The target was an RNA-binding protein from Tannerella.

Target sequence: MKRVKAQSIGEILREFFAQNPEIGRRLDEVRVVHAWREVLGPGVSQATREAYVRGATLHVVLDSAVLRSELMMWRDRLVHALNERVGTDVIREIRFR

Starting binder sequence: SPRRRRAIEEVLEELARIRDLAAAGRLGPAARRRARRALERARRRVPDHPPLRGLLERLIRYVDENPDAESPPELYLSPAERARARRRR

The predicted pose of the binder on its target:
Amino acid sequence: MKRVKAQSIGEILREFFAQNPEIGRRLDEVRVVHAWREVLGPGVSQATREAYVRGATLHVVLDSAVLRSELMMWRDRLVHALNERVGTDVIREIRFR
Amino acid sequence: SPRRRRAIEEVLEELARIRDLAAAGRLGPAARRRARRALERARRRVPDHPPLRGLLERLIRYVDENPDAESPPELYLSPAERARARRRR
Repeated sequence: MKRVKAQSIGEILREFFAQNPEIGRRLDEVRVVHAWREVLGPGVSQATREAYVRGATLHVVLDSAVLRSELMMWRDRLVHALNERVGTDVIREIRFR
Repeated sequence: SPRRRRAIEEVLEELARIRDLAAAGRLGPAARRRARRALERARRRVPDHPPLRGLLERLIRYVDENPDAESPPELYLSPAERARARRRR
């Protein structure tokens, strides 16, 4: 089918990640970090000094030892919530620093 | 290298934001101009990484060629996602 100039930015990105699956995995990791701030709301987001994925682990640096202790109890639920929001199983665990 | 990894992740964060706006139909002319500035910043920061550099250049070219294009929602949004977007008006 002949395309007349229907390509969108979304289509350009989808095509690129299909051709570069390792970069697509890195994008999914970035989406998990973004989802962390959305799922937990502004209070936790403001307390999050740094969040990043390495391996299948989301590492979170928090400003509050109390908040860190409380969120540790929710680790498994947070893993499921973050992966569900991204739409793929990106992480298997969360480690608080 | 941790510095190189962080630069790549920052570029991907910008791309994810732009993708999400496009998917939601929120990448109209004003948002597109902001996206162009972000893409230019990303291009300056990306390390020697030919696939990402090529993508950034292609996206900037697209925005330059389509400055006033409307931004309809991406067709692959699920029916539930489209319904939610309409109700939030």

Nothing here was measured: all structures and effects on binding were predicted by a model.

The first candidate carried A22→R in the binder's first helix, and its predicted binding was greatly reduced. The alanine had only grazed target G10, and with arginine the binder could not be placed reliably. A long, charged side chain may have found no room so near the target's backbone. The starting design remained the reference, the best design so far and the basis for further mutations.

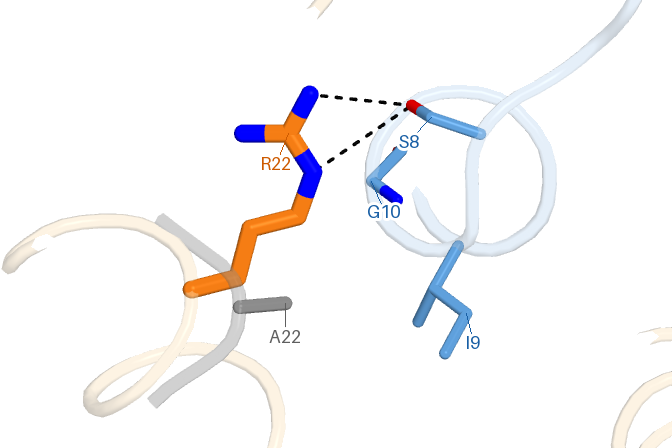
Binder mutation A22→R, with the old side chain in gray, the new one in orange and target residues S8, I9 and G10 in blue. These views use one predicted model apiece and draw its polar contacts as dashes; a bond that most other predictions lack is treated as absent in the text.

Combining E9→Q, L12→I and E13→V in the first helix with L52→K in the third sharply reduced predicted binding. In the reference, binder E9 formed a salt bridge with target R26, while binder L12 lay against target R26 and L27, binder E13 against target V30, and binder L52 against target F16. No dependable complex emerged. Placing a lysine charge beside phenylalanine was a plausible cost, though it was not tested separately.

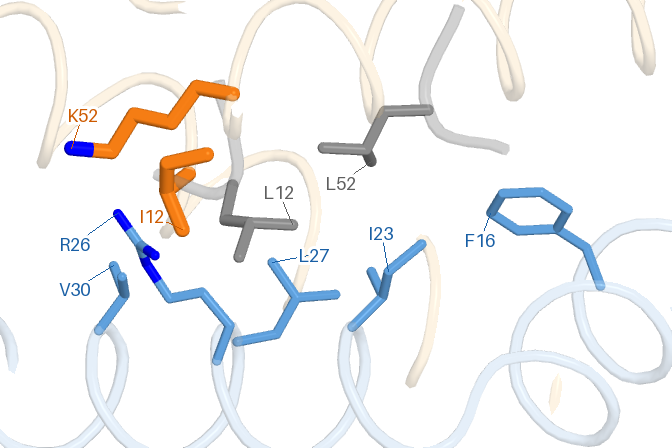
Binder mutations L12→I and L52→K, with target F16, I23, R26, L27 and V30.

With R5→W, early in the first helix, predicted binding was reduced. The arginine had held its positive charge near that of target R26, and tryptophan replaced this repulsion with packing. However, the binder shifted and its loop residue L27 lost contact with target I9, which may have outweighed the local gain.

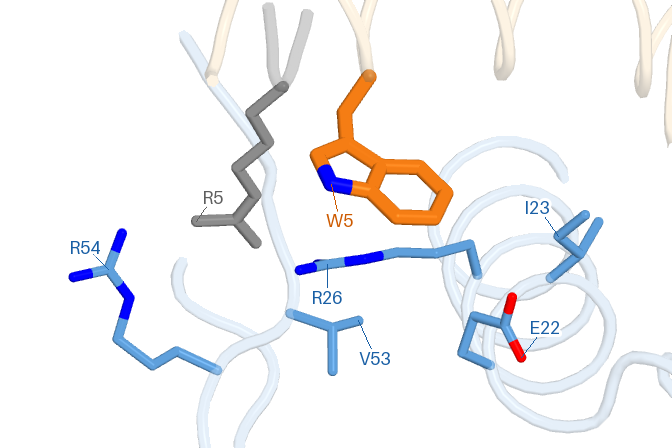
Binder mutation R5→W, with target R26 and neighbors including E22 and I23.

A candidate bearing E9→Q, E13→K and R19→D in the first helix and E65→V in the third left predicted binding essentially unchanged. Binder D19 still touched target L13 and turned a repulsion with target R31 into a salt bridge. Binder K13 kept the contact with target V30, but position 9 lost its salt bridge, and position 65 had no steady partner before or after. The binder also moved, separating its L52 from target F16. Gains and losses may have cancelled, and the reference stood.

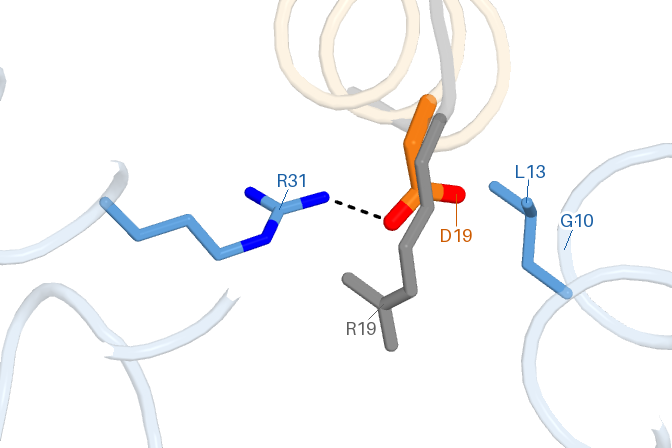
Binder mutation R19→D, with target G10, L13 and R31.

On its own, E9→Q improved predicted binding. The salt bridge to target R26 became a hydrogen bond, which glutamine's neutral amide can accept from arginine, and farther along the helix binder R19 gained packing against target R31. A charge pair was evidently unnecessary at position 9, although the contacts left open whether the benefit arose there or from the added packing. This candidate became the reference.

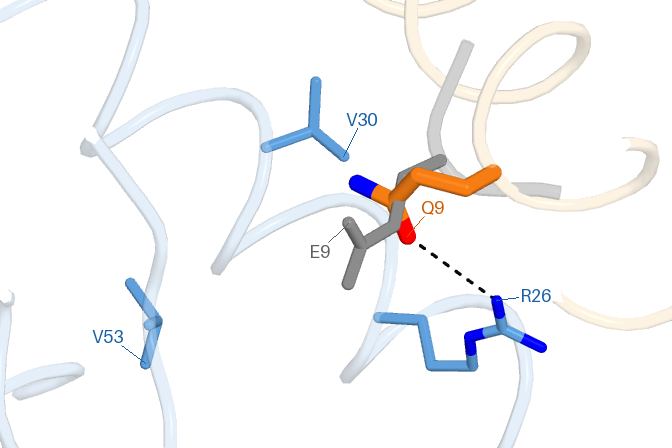
Binder mutation E9→Q, with target R26, V30 and V53.

Next came L15→I in the first helix, P51→Q and L59→F in the third and R82→E in the fourth, which together greatly reduced predicted binding. Binder P51 had rested on target F16, and binder L59 on target I9 and I12. Binder L15 had lightly touched target L13, F17 and L27, while binder R82 had no steady contact. The candidate had no well-defined placement, perhaps because this nonpolar surface accommodated reshaped or more polar side chains poorly.

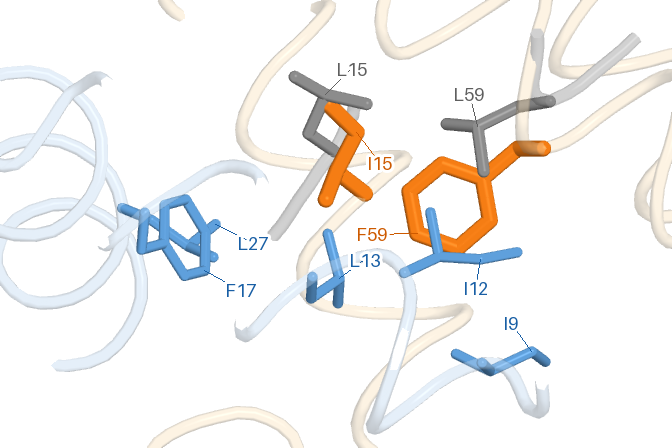
Binder mutations L59→F and L15→I, with target I9, I12, L13, F17 and L27.

When the reversal Q9→E was joined by E14→N in the first helix, V63→I in the third and Y76→F in a loop, predicted binding was reduced. Binder E9 regained its salt bridge to target R26, and binder I63 packed against target I9, while position 14 made no steady contact. Meanwhile, binder position 76 lost target G10, and binder R19 lost its packing on target R31. The result agreed with the earlier preference for glutamine over glutamate, but removing the tyrosine hydroxyl could also have contributed.

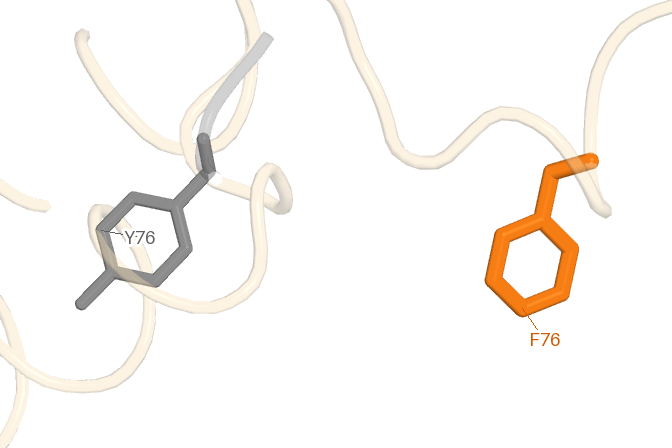
Binder mutation Y76→F, with the old binder laid onto the new pose and no target residue near enough to draw.

The pair I18→S and Y62→F, in the first and third helices, strongly reduced predicted binding. Binder Y62 had covered target Q7, S8, I9 and I12, and in the starting design had also hydrogen-bonded to the backbone of target Q7. Binder I18 had only brushed target I9. No reliable bound arrangement was found. Either the missing hydroxyl or a loss of nonpolar bulk supporting the binder's fold could have been responsible.

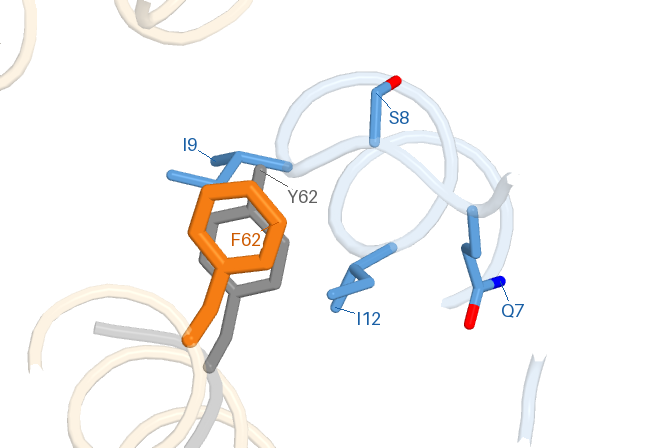
Binder mutation Y62→F, with target Q7, S8, I9 and I12.

Two methionines were introduced through Q9→M and R58→M, and predicted binding was much reduced. Binder Q9 had hydrogen-bonded to target R26, while binder R58, in the third helix, had hydrogen-bonded to target Q7 and leaned on target I12. Methionine offers a flexible nonpolar chain but is a poor substitute in such bonds, which may explain why the binder's position became uncertain.

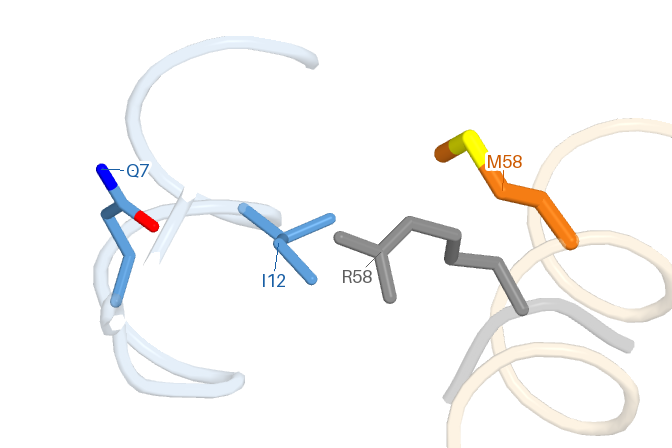
Binder mutation R58→M, with target Q7 and I12.

For the candidate with R5→Y and E13→L in the first helix and the loop mutations L27→M and Y76→F, predicted binding was greatly reduced. The binder shifted, with its Y5 hydrogen-bonding to target R26 and its L13 meeting target V30, R31 and H34. In exchange, target I9 lost binder L59 and was scarcely reached by binder M27, and target G10 lost binder position 76. Binder Q9 also gave up its hydrogen bond, and binder R19 its packing on target R31. New contacts along the first helix apparently could not repay these losses.

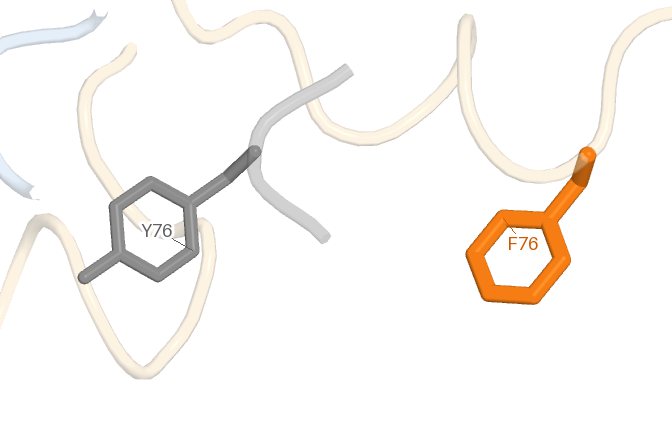
Binder mutation Y76→F, shown by overlaying the old binder on the new pose, with no target residue within drawing range.

Making R19→T and L55→Y together severely reduced predicted binding. Binder R19 had lain against target L13 and R31, and binder L55, in the third helix, against target L13 and F16. The model gave no trustworthy complex. Both mutations altered the covering of target L13: threonine may have been too short, or tyrosine too bulky and polar for the space leucine had filled.

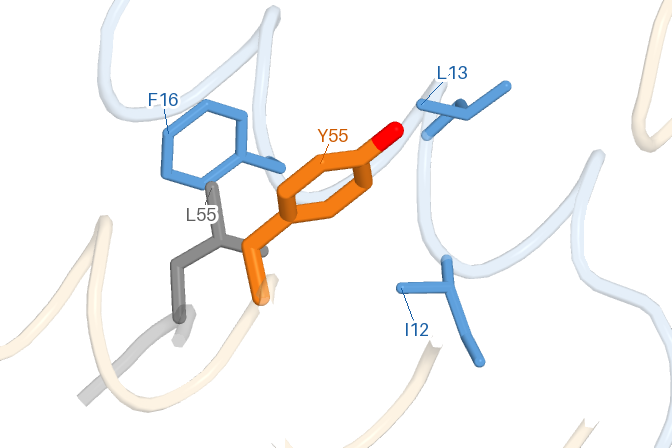
Binder mutation L55→Y, with target I12, L13 and F16.

Another candidate combined L15→M, R19→L and D20→S in the first helix with L52→N in the third, and its predicted binding was greatly reduced. Binder D20 had formed a salt bridge with target R31, and binder L52 had contacted target F16 and I23. Serine lacks the charge for the former role, and asparagine is poorly suited to the latter. The other two mutations reshaped the surface facing target L13. Without a credible placement, these possible costs could not be separated.

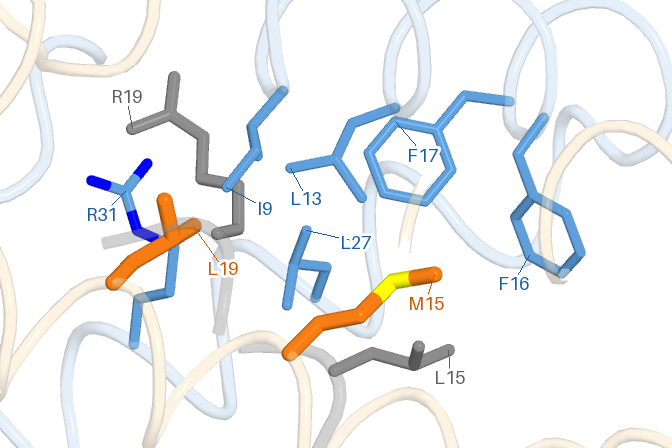
Binder mutations R19→L and L15→M, with target residues including L13, F17, L27 and R31.

R19→Y, accompanied by the loop mutation S78→T, improved predicted binding. The tyrosine kept the packing against target L13 and R31 without bringing a positive charge to the latter, and its ring plausibly suited both leucine and the flat end of arginine. Elsewhere, binder Y76 traded target G10 for S8, and binder R5 no longer sat close to target R26. Position 78 made no steady contact in either form, so the structure pointed toward position 19 without isolating it. Both mutations entered the reference.

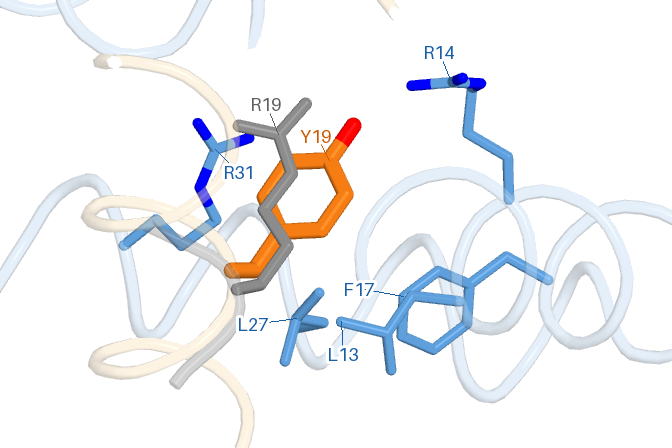
Binder mutation R19→Y, with target L13, R14, F17, L27 and R31.

After R45→L in the second helix and R53→A in the third, predicted binding was about the same. Neither position engaged the target steadily before or after, consistent with the lack of effect. Binder Y76 regained contact with target G10, but the mutations were not kept.

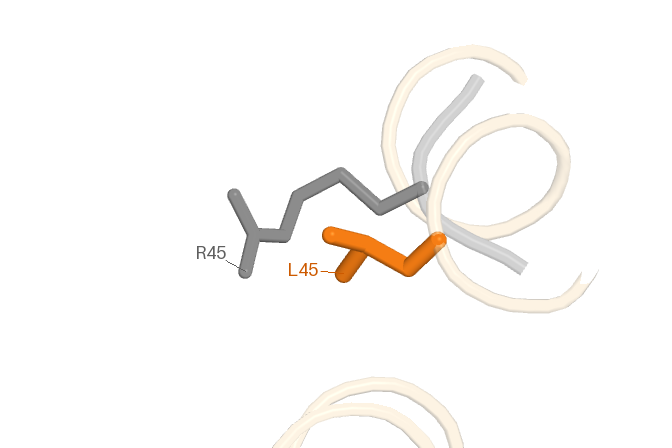
Binder mutation R45→L, with no target residue close enough to show.

The set Q9→E, Y19→W, E40→V and L77→A reduced predicted binding. Tryptophan at binder position 19 spread across target L13, R14, F17, L27 and R31, yet binder E9 hardly reached target R26, and binder L27 came away from target I9. Loop position 77 lost a faint contact with target R14, and position 40, in the second helix, had no steady partner. The larger ring's broader reach did not secure a better result, though its own effect was obscured by the other mutations.

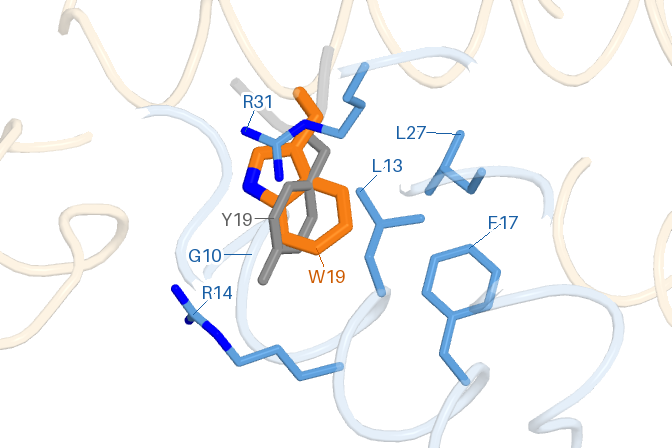
Binder mutation Y19→W, with target G10, L13, R14, F17, L27 and R31.

Pairing Q9→Y with R87→E in the fourth helix left predicted binding effectively unchanged. The tyrosine exchanged the hydrogen bond to target R26 for packing on target V30, and binder E13 likewise moved from a hydrogen bond with target H34 to packing on that valine. Position 87 lost only a glancing contact with target E84. Nonpolar contact seemed able to stand in for hydrogen bonding here, and the reference was retained.

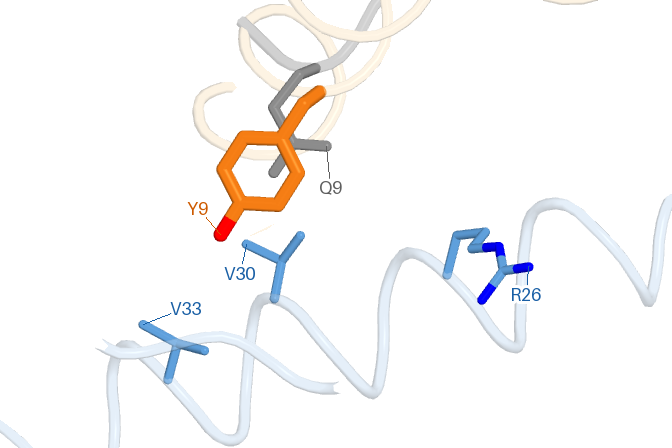
Binder mutation Q9→Y, with target R26, V30 and V33.

A candidate with R5→E in the first helix and R26→E, S71→P and L77→G in the binder's loops showed improved predicted binding. Binder E5 formed a salt bridge with target R26, where the starting design had offered a like charge. Binder P71 gained contact with target S8 and may have stiffened its loop. Binder E26 had no steady partner, and binder G77 only skimmed target R14, as the leucine had. Nearby, binder L75 gained a backbone hydrogen bond to target R14, while binder Y76 and T78 settled against target G10 and G87, respectively. Charge pairing and a better-seated loop could both have helped, and all four mutations were kept.

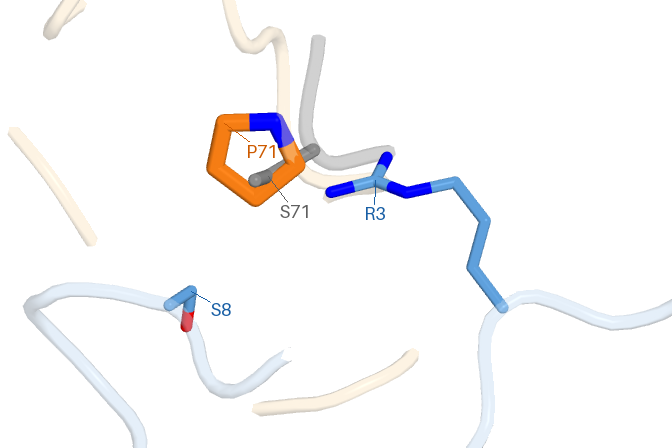
Binder mutation S71→P, with target R3 and S8.

That candidate was the best overall. It carried R5→E, E9→Q, R19→Y, R26→E, S71→P, L77→G and S78→T, its interface was modelled with confidence, and its predicted binding was greatly improved over the start.

Final binder sequence: SPRRERAIQEVLEELARIYDLAAAGELGPAARRRARRALERARRRVPDHPPLRGLLERLIRYVDENPDAEPPPELYGTPAERARARRRR

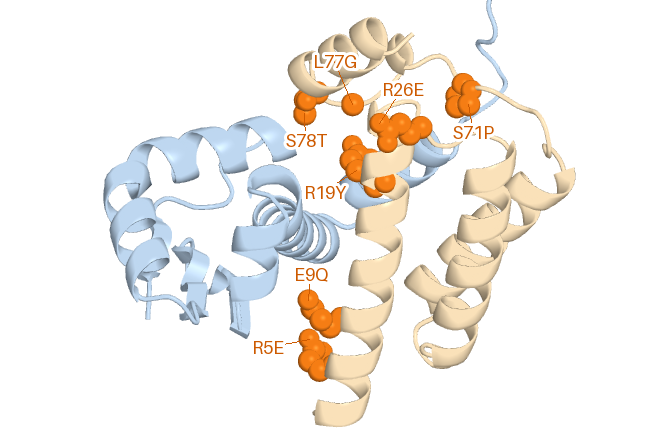
The whole final complex, with the target in pale blue, the binder in pale orange and side chains that differ from the start as orange spheres.

Taken together, the predictions favored a binder that preserved its fit to the target's nonpolar I9, I12, L13 and F16. The binder's third helix supplied this through P51, the leucines L52, L55 and L59, and the aromatic Y62, helped by loop residue L27. At the edge, binder R58 and Y62 hydrogen-bonded to target Q7, and the arginine also paired with target E15. Every candidate that altered these third-helix residues had greatly reduced predicted binding, although each carried other mutations too.

Around the target's basic R26 and R31, the predictions favored acidic or neutral binder side chains: glutamate at 5, glutamine at 9, tyrosine at 19, and the salt-bridging D20 and E81. Acid was not preferred everywhere, since glutamine outperformed glutamate at 9 in the only improvement traced to a single mutation. The favored binder loop held proline at 71 and tyrosine at 76, lying along the target from S8 to R14. The predictions argued against arginine at binder position 22 and tryptophan at 5 and, less directly, against polar or bulkier replacements for the interface leucines, removing the hydroxyls of binder Y62 and Y76, and gaining contacts elsewhere at the expense of those on target I9.